This case concerns a minibinder of 90 residues set against a heme-binding protein from Alphaproteobacteria, whose sequence here may be a single domain of the whole.

Target: MKLKTNLSLDVANNIIDSAIENGREQNLLPLTVVILDSGGKIIASKSEDGSSNMRFEIAYGKAWGALGLGMSSRLIADKMSSRPTFLNALAALSKGKFIPVPGGVLIEDAEGFTIGALGISGDTSEKDEYCAITAIKESGLFPEPAEIDLSLNSSYRSKFY
Starting binder: MEVEIITAKDGTPLAKVRRDDGSIGYHMPSAFVAIEANRRFLKEGKMQWPPNSRDAQILRAWARRGRELARRYRDDPERLLAAIRELLAS

Modelled complex:
């Protein structure tokens, strides 16, 4: 079998390193960063010193859920806020791999195709998402959501804008 | 495209971009620098699409310069914007 690679390991590692650098510049708590290909396979991950044991599962679940539903983990949280029964069904269906809070961001190419996802856990969910969006941009790729929207942060307090 | 530096509630500088269609976007200064450097280098034929490992590393180096400027001029939005424009012109 010959698999096509749309997001190489080297580029994925560059995104991870950019995310960690952004966390250090903002003096965030230690981050765990997970990057998946479009099929949900782990390409790479890093955990900073002091990152707690559940941070990988949370970061993974944010990215995995985003790929599974085709939207960022923040948008999933927003859309599911009025559908708790459906959210519980999705959690059961996914066997607990589903983490619907900010910090899971889709990675798109210039044509709008999803080539992977980035998940971050470590500080507040808003700061995690902020680092994910910024890191993808710094690598010449396109995050979804494309930008921080200060007016839409109604579910979380706006202190990072 | 119009660009200004605003200060978030926690003191973090952000690049506010108003596009020709009236839409507004917010970026970390580092991301703004990397986006504009990438656009320039693609136009000049110095980078390729999709970015390879070398291109991504170059953009990260530009992003680091943007972070350094943001740290240095954290309390002076106008000077930060001028420094970013000077960097991007080099």

Every structure and every verdict on binding below was computed by a structure prediction model; none was measured in an assay.

The target site combines two helices with neighboring loops and a strand. One helix supplies D10, N14, D17, S18, E21, N22, E25 and Q26, a largely polar and acidic face. The other supplies K127, Y130, T134, K137 and E138. Beyond them lie G140, L141 and F142, then E147, I148 and L150.

In the starting model, the binder's helix 2 laid R60, R64, R67 and R71 along the acidic face. Its helix 1 rested on K137 and E138, the loop residue M28 met Q26, Y130 and T134, and W49 and P51 covered the G140 to F142 stretch. Each trial below was compared with the incumbent, the best design up to that point.

**Trial 1: L59F**

The edit was L59F, in the binder's helix 2. L59 had only grazed the target's E138, S139 and G140. On the prediction, L59F was a loss for binding, and the incumbent stayed. F59 made fuller contact with S139 and G140, but R60 lost its packing against S18. The larger ring may have fitted poorly in a place that leucine filled lightly.

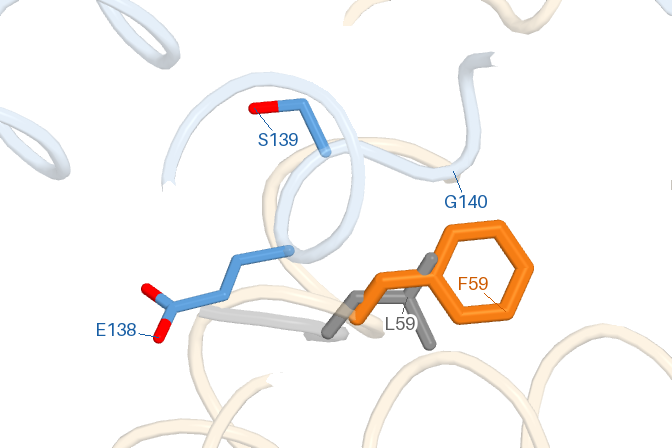
Close-up of L59F in the binder, with target residues E138, S139 and G140. These views use one predicted model apiece and draw its polar contacts as dashes; the text follows the consensus of the predictions, so the two can differ.

**Trial 2: R64K**

The edit was R64K, in helix 2, where R64 formed a salt bridge with the target's E21. Introducing R64K was predicted to keep the binder's affinity about where it was, and the incumbent was retained. K64 kept the positive charge but held no steady contact. The salt bridge probably contributed little, perhaps because other arginines also served E21.

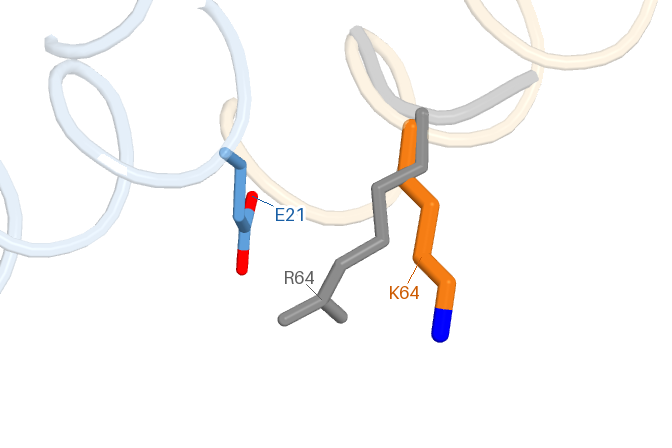
Close-up of R64K in the binder, with target residue E21.

**Trial 3: T12I + N52T**

Two edits came together: T12I in strand 2, where T12 brushed the target's Q26, and N52T in a loop, where N52 brushed V11. For this variant, the interface was predicted to bind better, and it became the new incumbent. I12 lightly touched Q26 and K127, while T52 still only brushed V11. Such small changes in contact do not explain the gain, nor can it be assigned to either edit.

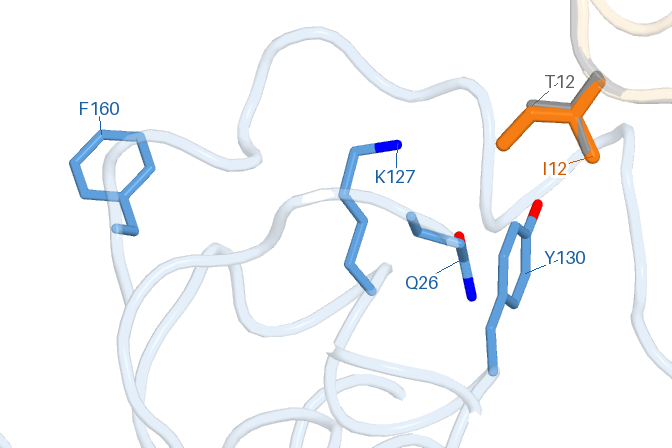
Close-up of T12I in the binder, with target residues Q26, K127, Y130 and F160.

**Trial 4: L59E + R60I**

The edits were L59E and R60I, neighbors in helix 2. L59 lightly touched the target's E138, S139 and G140; R60 packed on N14 and S18, hydrogen-bonded to N14 and paired with E21. The predicted effect on the binder's hold was much looser, so the incumbent stood. The model gave no reliable placement for either new side chain. An acidic residue near E138 would be expected to meet repulsion, but the pair was not separated.

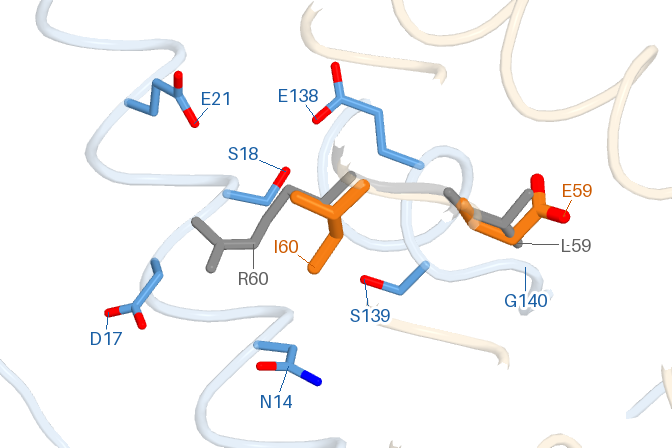
Close-up of L59E and R60I in the binder, with target residues N14, D17, S18, E21, E138, S139 and G140.

**Trial 5: R67L**

The edit was R67L, in the middle of helix 2. R67 formed salt bridges with the target's E21 and E138, hydrogen-bonded to N22 and packed on E25. The R67L variant was predicted to be a far weaker binder than the incumbent, which was kept. L67 retained only the packing on E25, and R60 lost its hydrogen bond to N14. Leucine probably failed because it offers nothing polar to a charged, polar pocket.

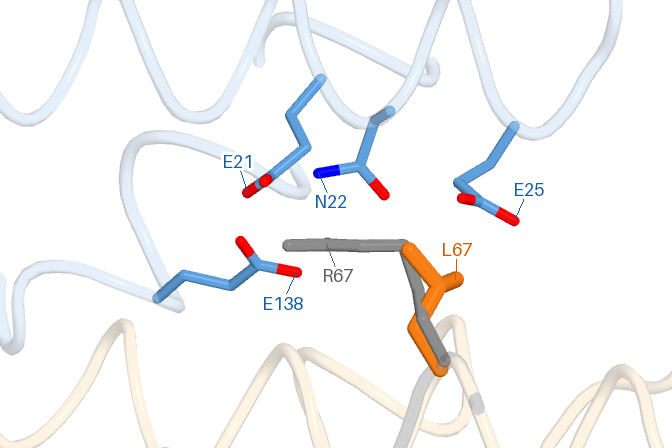
Close-up of R67L in the binder, with target residues E21, N22, E25 and E138.

**Trial 6: K9V + R19Q + M28E**

Three edits were made: K9V in strand 1, where K9 grazed the target's S154; R19Q in strand 2, where R19 paired with E147; and M28E in a loop, where M28 now packed on T134 and I148. Together they were predicted to hurt binding badly, and the incumbent stayed. V9 packed on S154, Q19 lost its partner, and E28 met Y130 but sat near the like-charged E138. That repulsion and the lost salt bridge are both plausible causes, which this trial cannot separate.

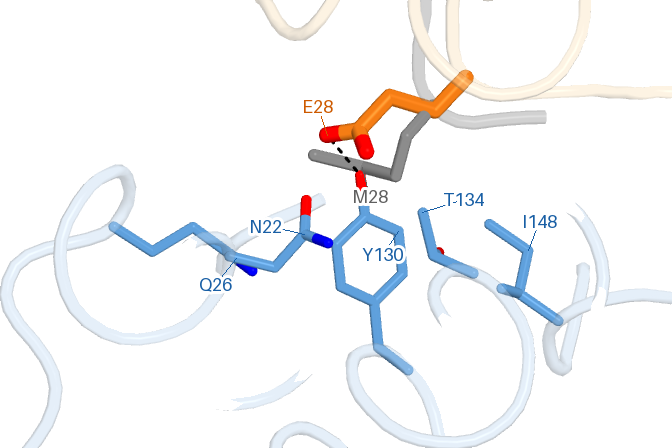
Close-up of M28E in the binder, with target residues N22, Q26, Y130, T134 and I148.

**Trial 7: W49E**

The edit was W49E, in the loop before helix 2, where W49 packed on the target's A110, L141 and F142. On the prediction, W49E was a gain for binding, and it was carried forward. E49 merely brushed A110 and F142, and the binder's D10 lost a salt bridge with K127. The contacts therefore do not explain the improvement; they show only that the tryptophan's broad packing was not needed.

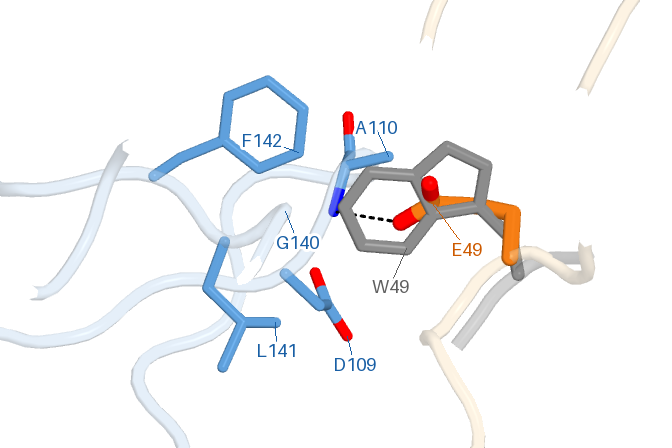
Close-up of W49E in the binder, with target residues D109, A110, G140, L141 and F142.

**Trial 8: T7E + A34Y**

The edits were T7E in strand 1, where T7 had no steady target contact, and A34Y in helix 1, where A34 packed on the target's E138. Introducing both was predicted to lower affinity sharply, and the incumbent was kept. Neither new side chain could be placed reliably. Tyrosine may be too bulky for the space alanine occupied, though the trial did not test it alone.

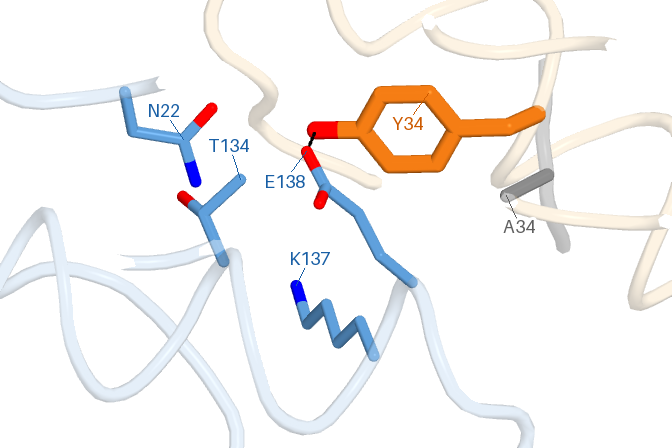
Close-up of A34Y in the binder, with target residues N22, T134, K137 and E138.

**Trial 9: K46R**

The edit was K46R, in a loop where K46 had no steady contact with the target. For this variant, the interface was predicted to bind no differently, and the incumbent stayed. R46 made no steady contact either. One positive side chain replaced another away from the interface, so little change would be expected.

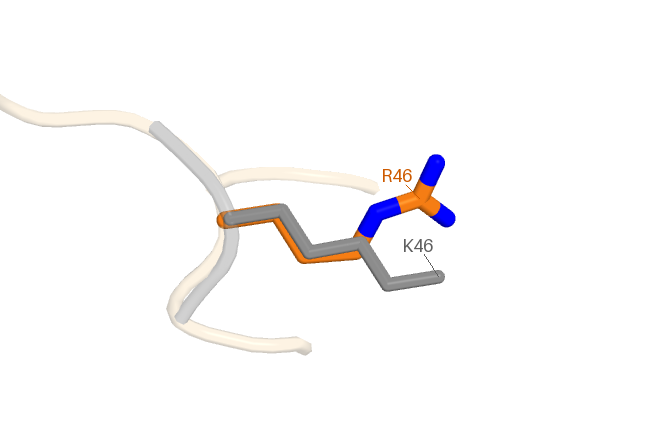
Close-up of K46R in the binder, with no target residue near enough to be drawn.

**Trial 10: M28L + P51M**

The edits were M28L, where M28 packed on the target's T134 and I148, and P51M, where P51 packed on G140 and L141. Both positions lie in loops. The predicted hold on the target was much looser, leaving the incumbent in place. L28 kept T134 but lost I148; M51 kept both its neighbors. D10 regained its salt bridge with K127, while R60 lost contacts with N14 and S18. The contacts do not account for so large a loss.

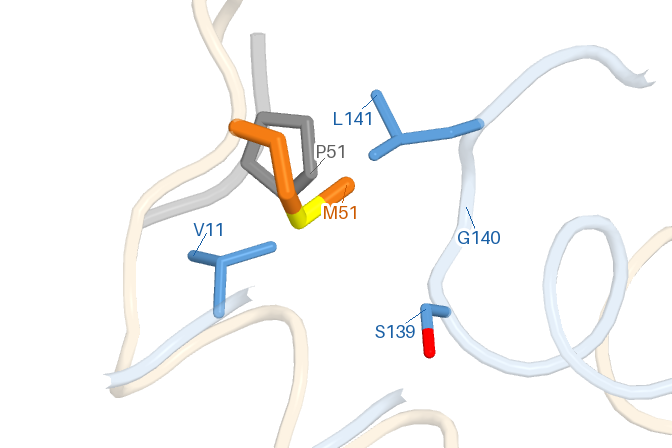
Close-up of P51M in the binder, with target residues V11, S139, G140 and L141.

**Trial 11: Q57R + R64T**

Both edits fell in helix 2: Q57R, where Q57 brushed the target's N14, and R64T, where R64 paired with E21. This variant was predicted to be no different from the incumbent, which was retained. R57 still only brushed N14, T64 scarcely reached E21, and R60 lost its hydrogen bond to N14. As threonine carries no charge, the salt bridge at position 64 again looked dispensable.

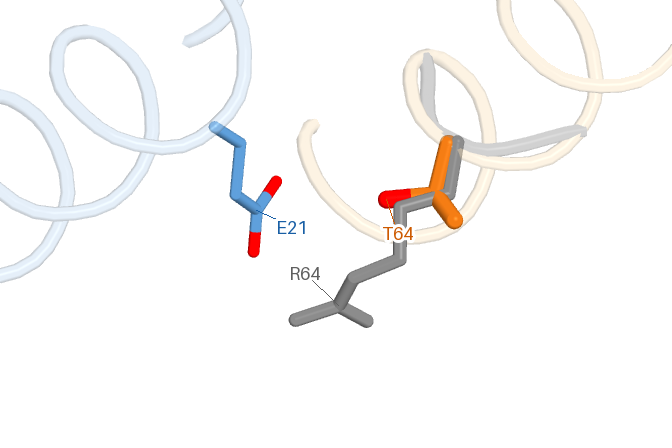
Close-up of R64T in the binder, with target residue E21.

**Trial 12: S23T + M28A + N38R**

Three edits were combined: S23T in strand 3, without steady target contact before; M28A in the loop, where M28 packed on the target's T134 and I148; and N38R in helix 1, where N38 brushed G140. Together they were predicted to help binding, and they became part of the incumbent. T23 stayed out of contact, A28 packed on Y130 and T134, and R38 packed on G140 and F142. D10 paired with K127 again. Arginine's greater reach may have helped at position 38, but no edit was isolated.

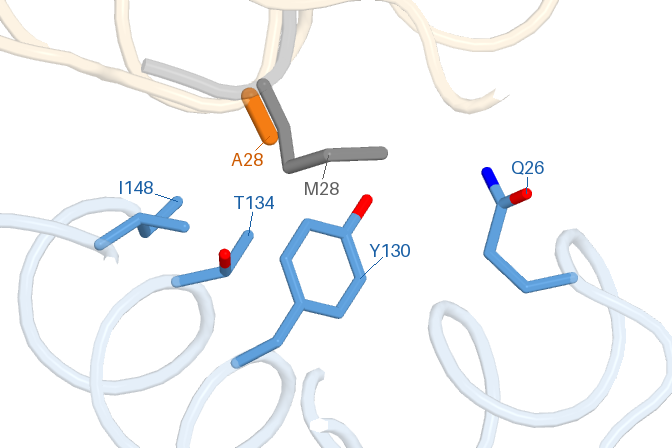
Close-up of M28A in the binder, with target residues Q26, Y130, T134 and I148.

**Trial 13: R38K + R60I**

The edits were R38K in helix 1, where R38 packed on the target's G140 and F142, and R60I in helix 2, where R60 packed on N14 and D17 and paired with D17 and E21. On the prediction, the pair was a non-event for binding, and the incumbent stayed. K38's side chain hydrogen-bonded to the backbone of G140, while I60 packed on N14 and E138. Lysine probably served because it too is long and positive.

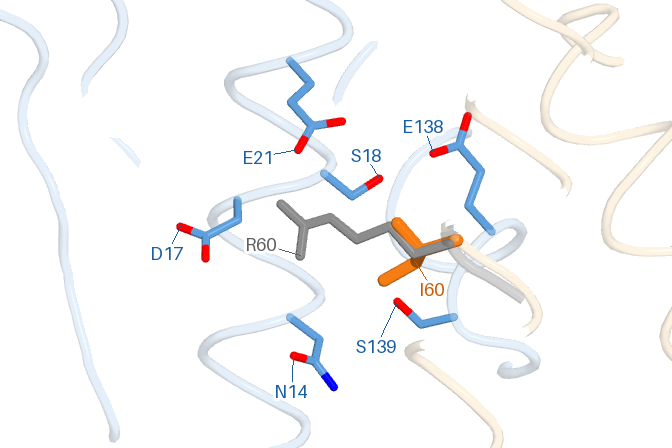
Close-up of R60I in the binder, with target residues N14, D17, S18, E21, E138 and S139.

**Trial 14: S30P + R38M**

Both edits lay in helix 1: S30P, where S30 hydrogen-bonded to the target's E138, and R38M, where R38 packed on G140 and F142. Introducing them was predicted to lower affinity, and the incumbent was kept. P30 only brushed N22, T134 and E138, and M38 kept G140 but not F142. The lost hydrogen bond is a likely contributor, since proline's side chain cannot form one.

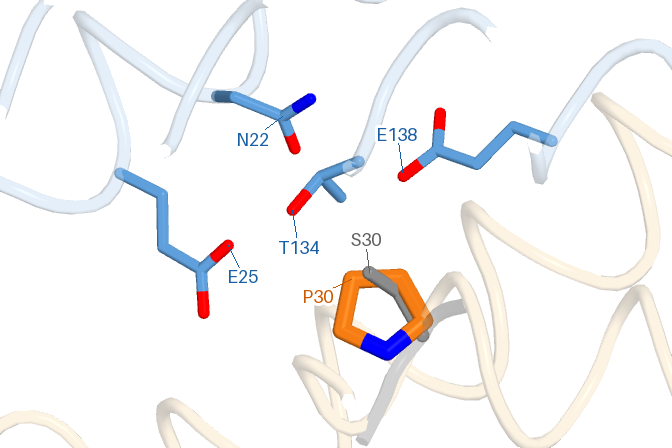
Close-up of S30P in the binder, with target residues N22, E25, T134 and E138.

**Trial 15: R19K + E44A + L59R**

Three edits were made: R19K, where R19 paired with the target's E147; E44A in helix 1, without steady contact; and L59R, where L59 grazed E138, S139 and G140. For this variant, the interface was predicted to bind much worse, and the incumbent stayed. K19 lost E147 and A44 touched nothing steadily. R59 packed on all three of its neighbors, and its side chain hydrogen-bonded to the backbone of S139. Yet R38 lost F142 and P51 lost G140, so the large side chain at 59 may have disturbed its surroundings.

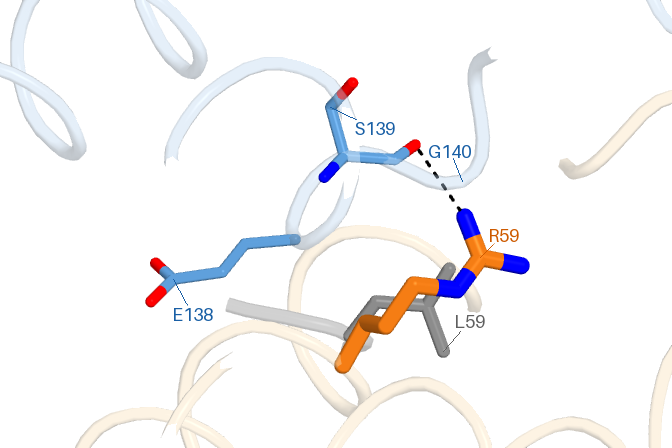
Close-up of L59R in the binder, with target residues E138, S139 and G140.

**Trial 16: R60G**

The edit was R60G, in helix 2, where R60 packed on the target's N14 and D17 and formed salt bridges with D17 and E21. The predicted hold on the target was neither tighter nor looser to any real degree, and the incumbent remained. G60 only brushed E138. With the whole side chain gone at so little cost, R60's contacts were probably worth little on balance.

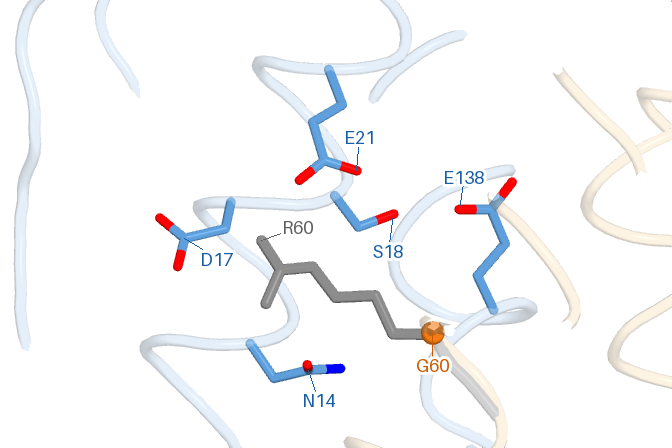
Close-up of R60G in the binder, with target residues N14, D17, S18, E21 and E138.

**Trial 17: H27R + R67N + R71D**

The edits were H27R in strand 3, where H27 hydrogen-bonded to the target's K137; R67N, where R67 paired with E21 and E138, hydrogen-bonded to N22 and packed on N22 and E25; and R71D, where R71 paired with E25. The variant was predicted to be no different from the incumbent, which stayed. R27 sat near the like-charged K137 but paired with E147. N67 packed only on E25, and D71 lay near that same acid, while the binder's R74 paired with it. These new salt bridges may have offset the losses.

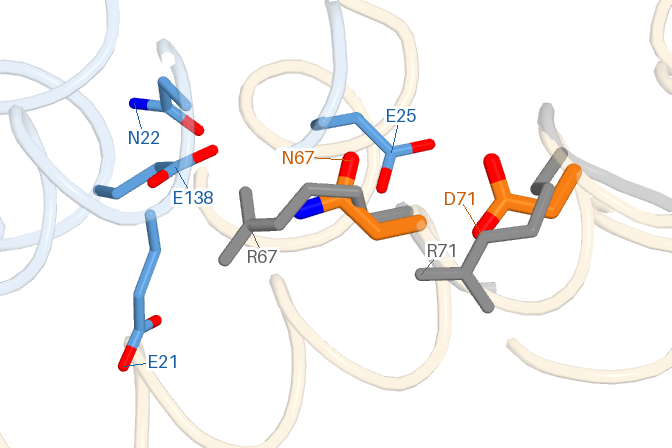
Close-up of R67N and R71D in the binder, with target residues E21, N22, E25 and E138.

**Trial 18: A34S + E49D + R67V**

The edits were A34S, where A34 packed on the target's E138; E49D, where E49 brushed A110; and R67V, where R67 held E21, N22, E25 and E138. Together they were predicted to hurt binding badly, and the incumbent stood. None of the new side chains had a reliable placement. Valine, like leucine, brings no polar group to the pocket around position 67, a likely but unisolated cause.

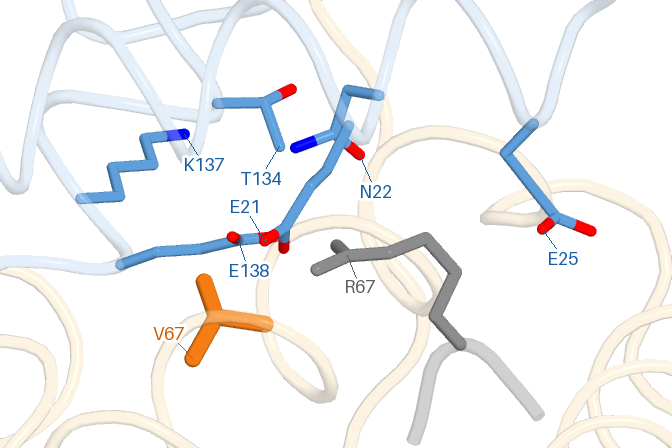
Close-up of R67V in the binder, laid onto the earlier design's pose, with target residues E21, N22, E25, T134, K137 and E138.

**The final design and its lessons**

The best design overall was the one reached in trial 12, carrying T12I, N52T, W49E, S23T, M28A and N38R. It was predicted to bind far better than the start.

Final binder: MEVEIITAKDGIPLAKVRRDDGTIGYHAPSAFVAIEARRRFLKEGKMQEPPTSRDAQILRAWARRGRELARRYRDDPERLLAAIRELLAS

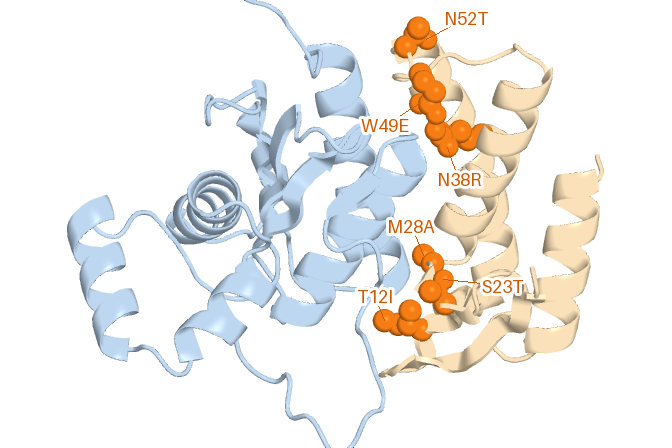
The whole final complex, target pale blue and binder pale orange, with side chains changed from the start as orange spheres.

The predictions favor a binder whose helix 2 faces the target's acidic helix with a polar side chain at position 67. Arginine served there; leucine alone was costly, and valine fell in a failed combination. Asparagine was tolerated, but only alongside other changes. Positions 60 and 64 were more forgiving: R60G and R64K each changed little, so a modelled salt bridge is not proof of an important one.

Position 59, beside E138 to G140, favors leucine. Phenylalanine was worse alone, and glutamate and arginine each appeared in much poorer combinations. Alanine at 34 is best left small and unchanged, though tyrosine and serine were tried only in company.

Near G140 and F142, a long, positive side chain at 38 is favored, with arginine and lysine both acceptable. At 49, glutamate beat tryptophan in a clean comparison. At 28, alanine belonged to a successful set, whereas glutamate and leucine belonged to failed ones. R19, facing E147, is prudent to keep: both replacements lost that contact in variants that fell far behind, but neither was tested alone. The same caution covers S30 and its hydrogen bond to E138.

What to avoid, then, is a greasy side chain at 67, added bulk at 59, and the assumption that more contact means a better predicted binder.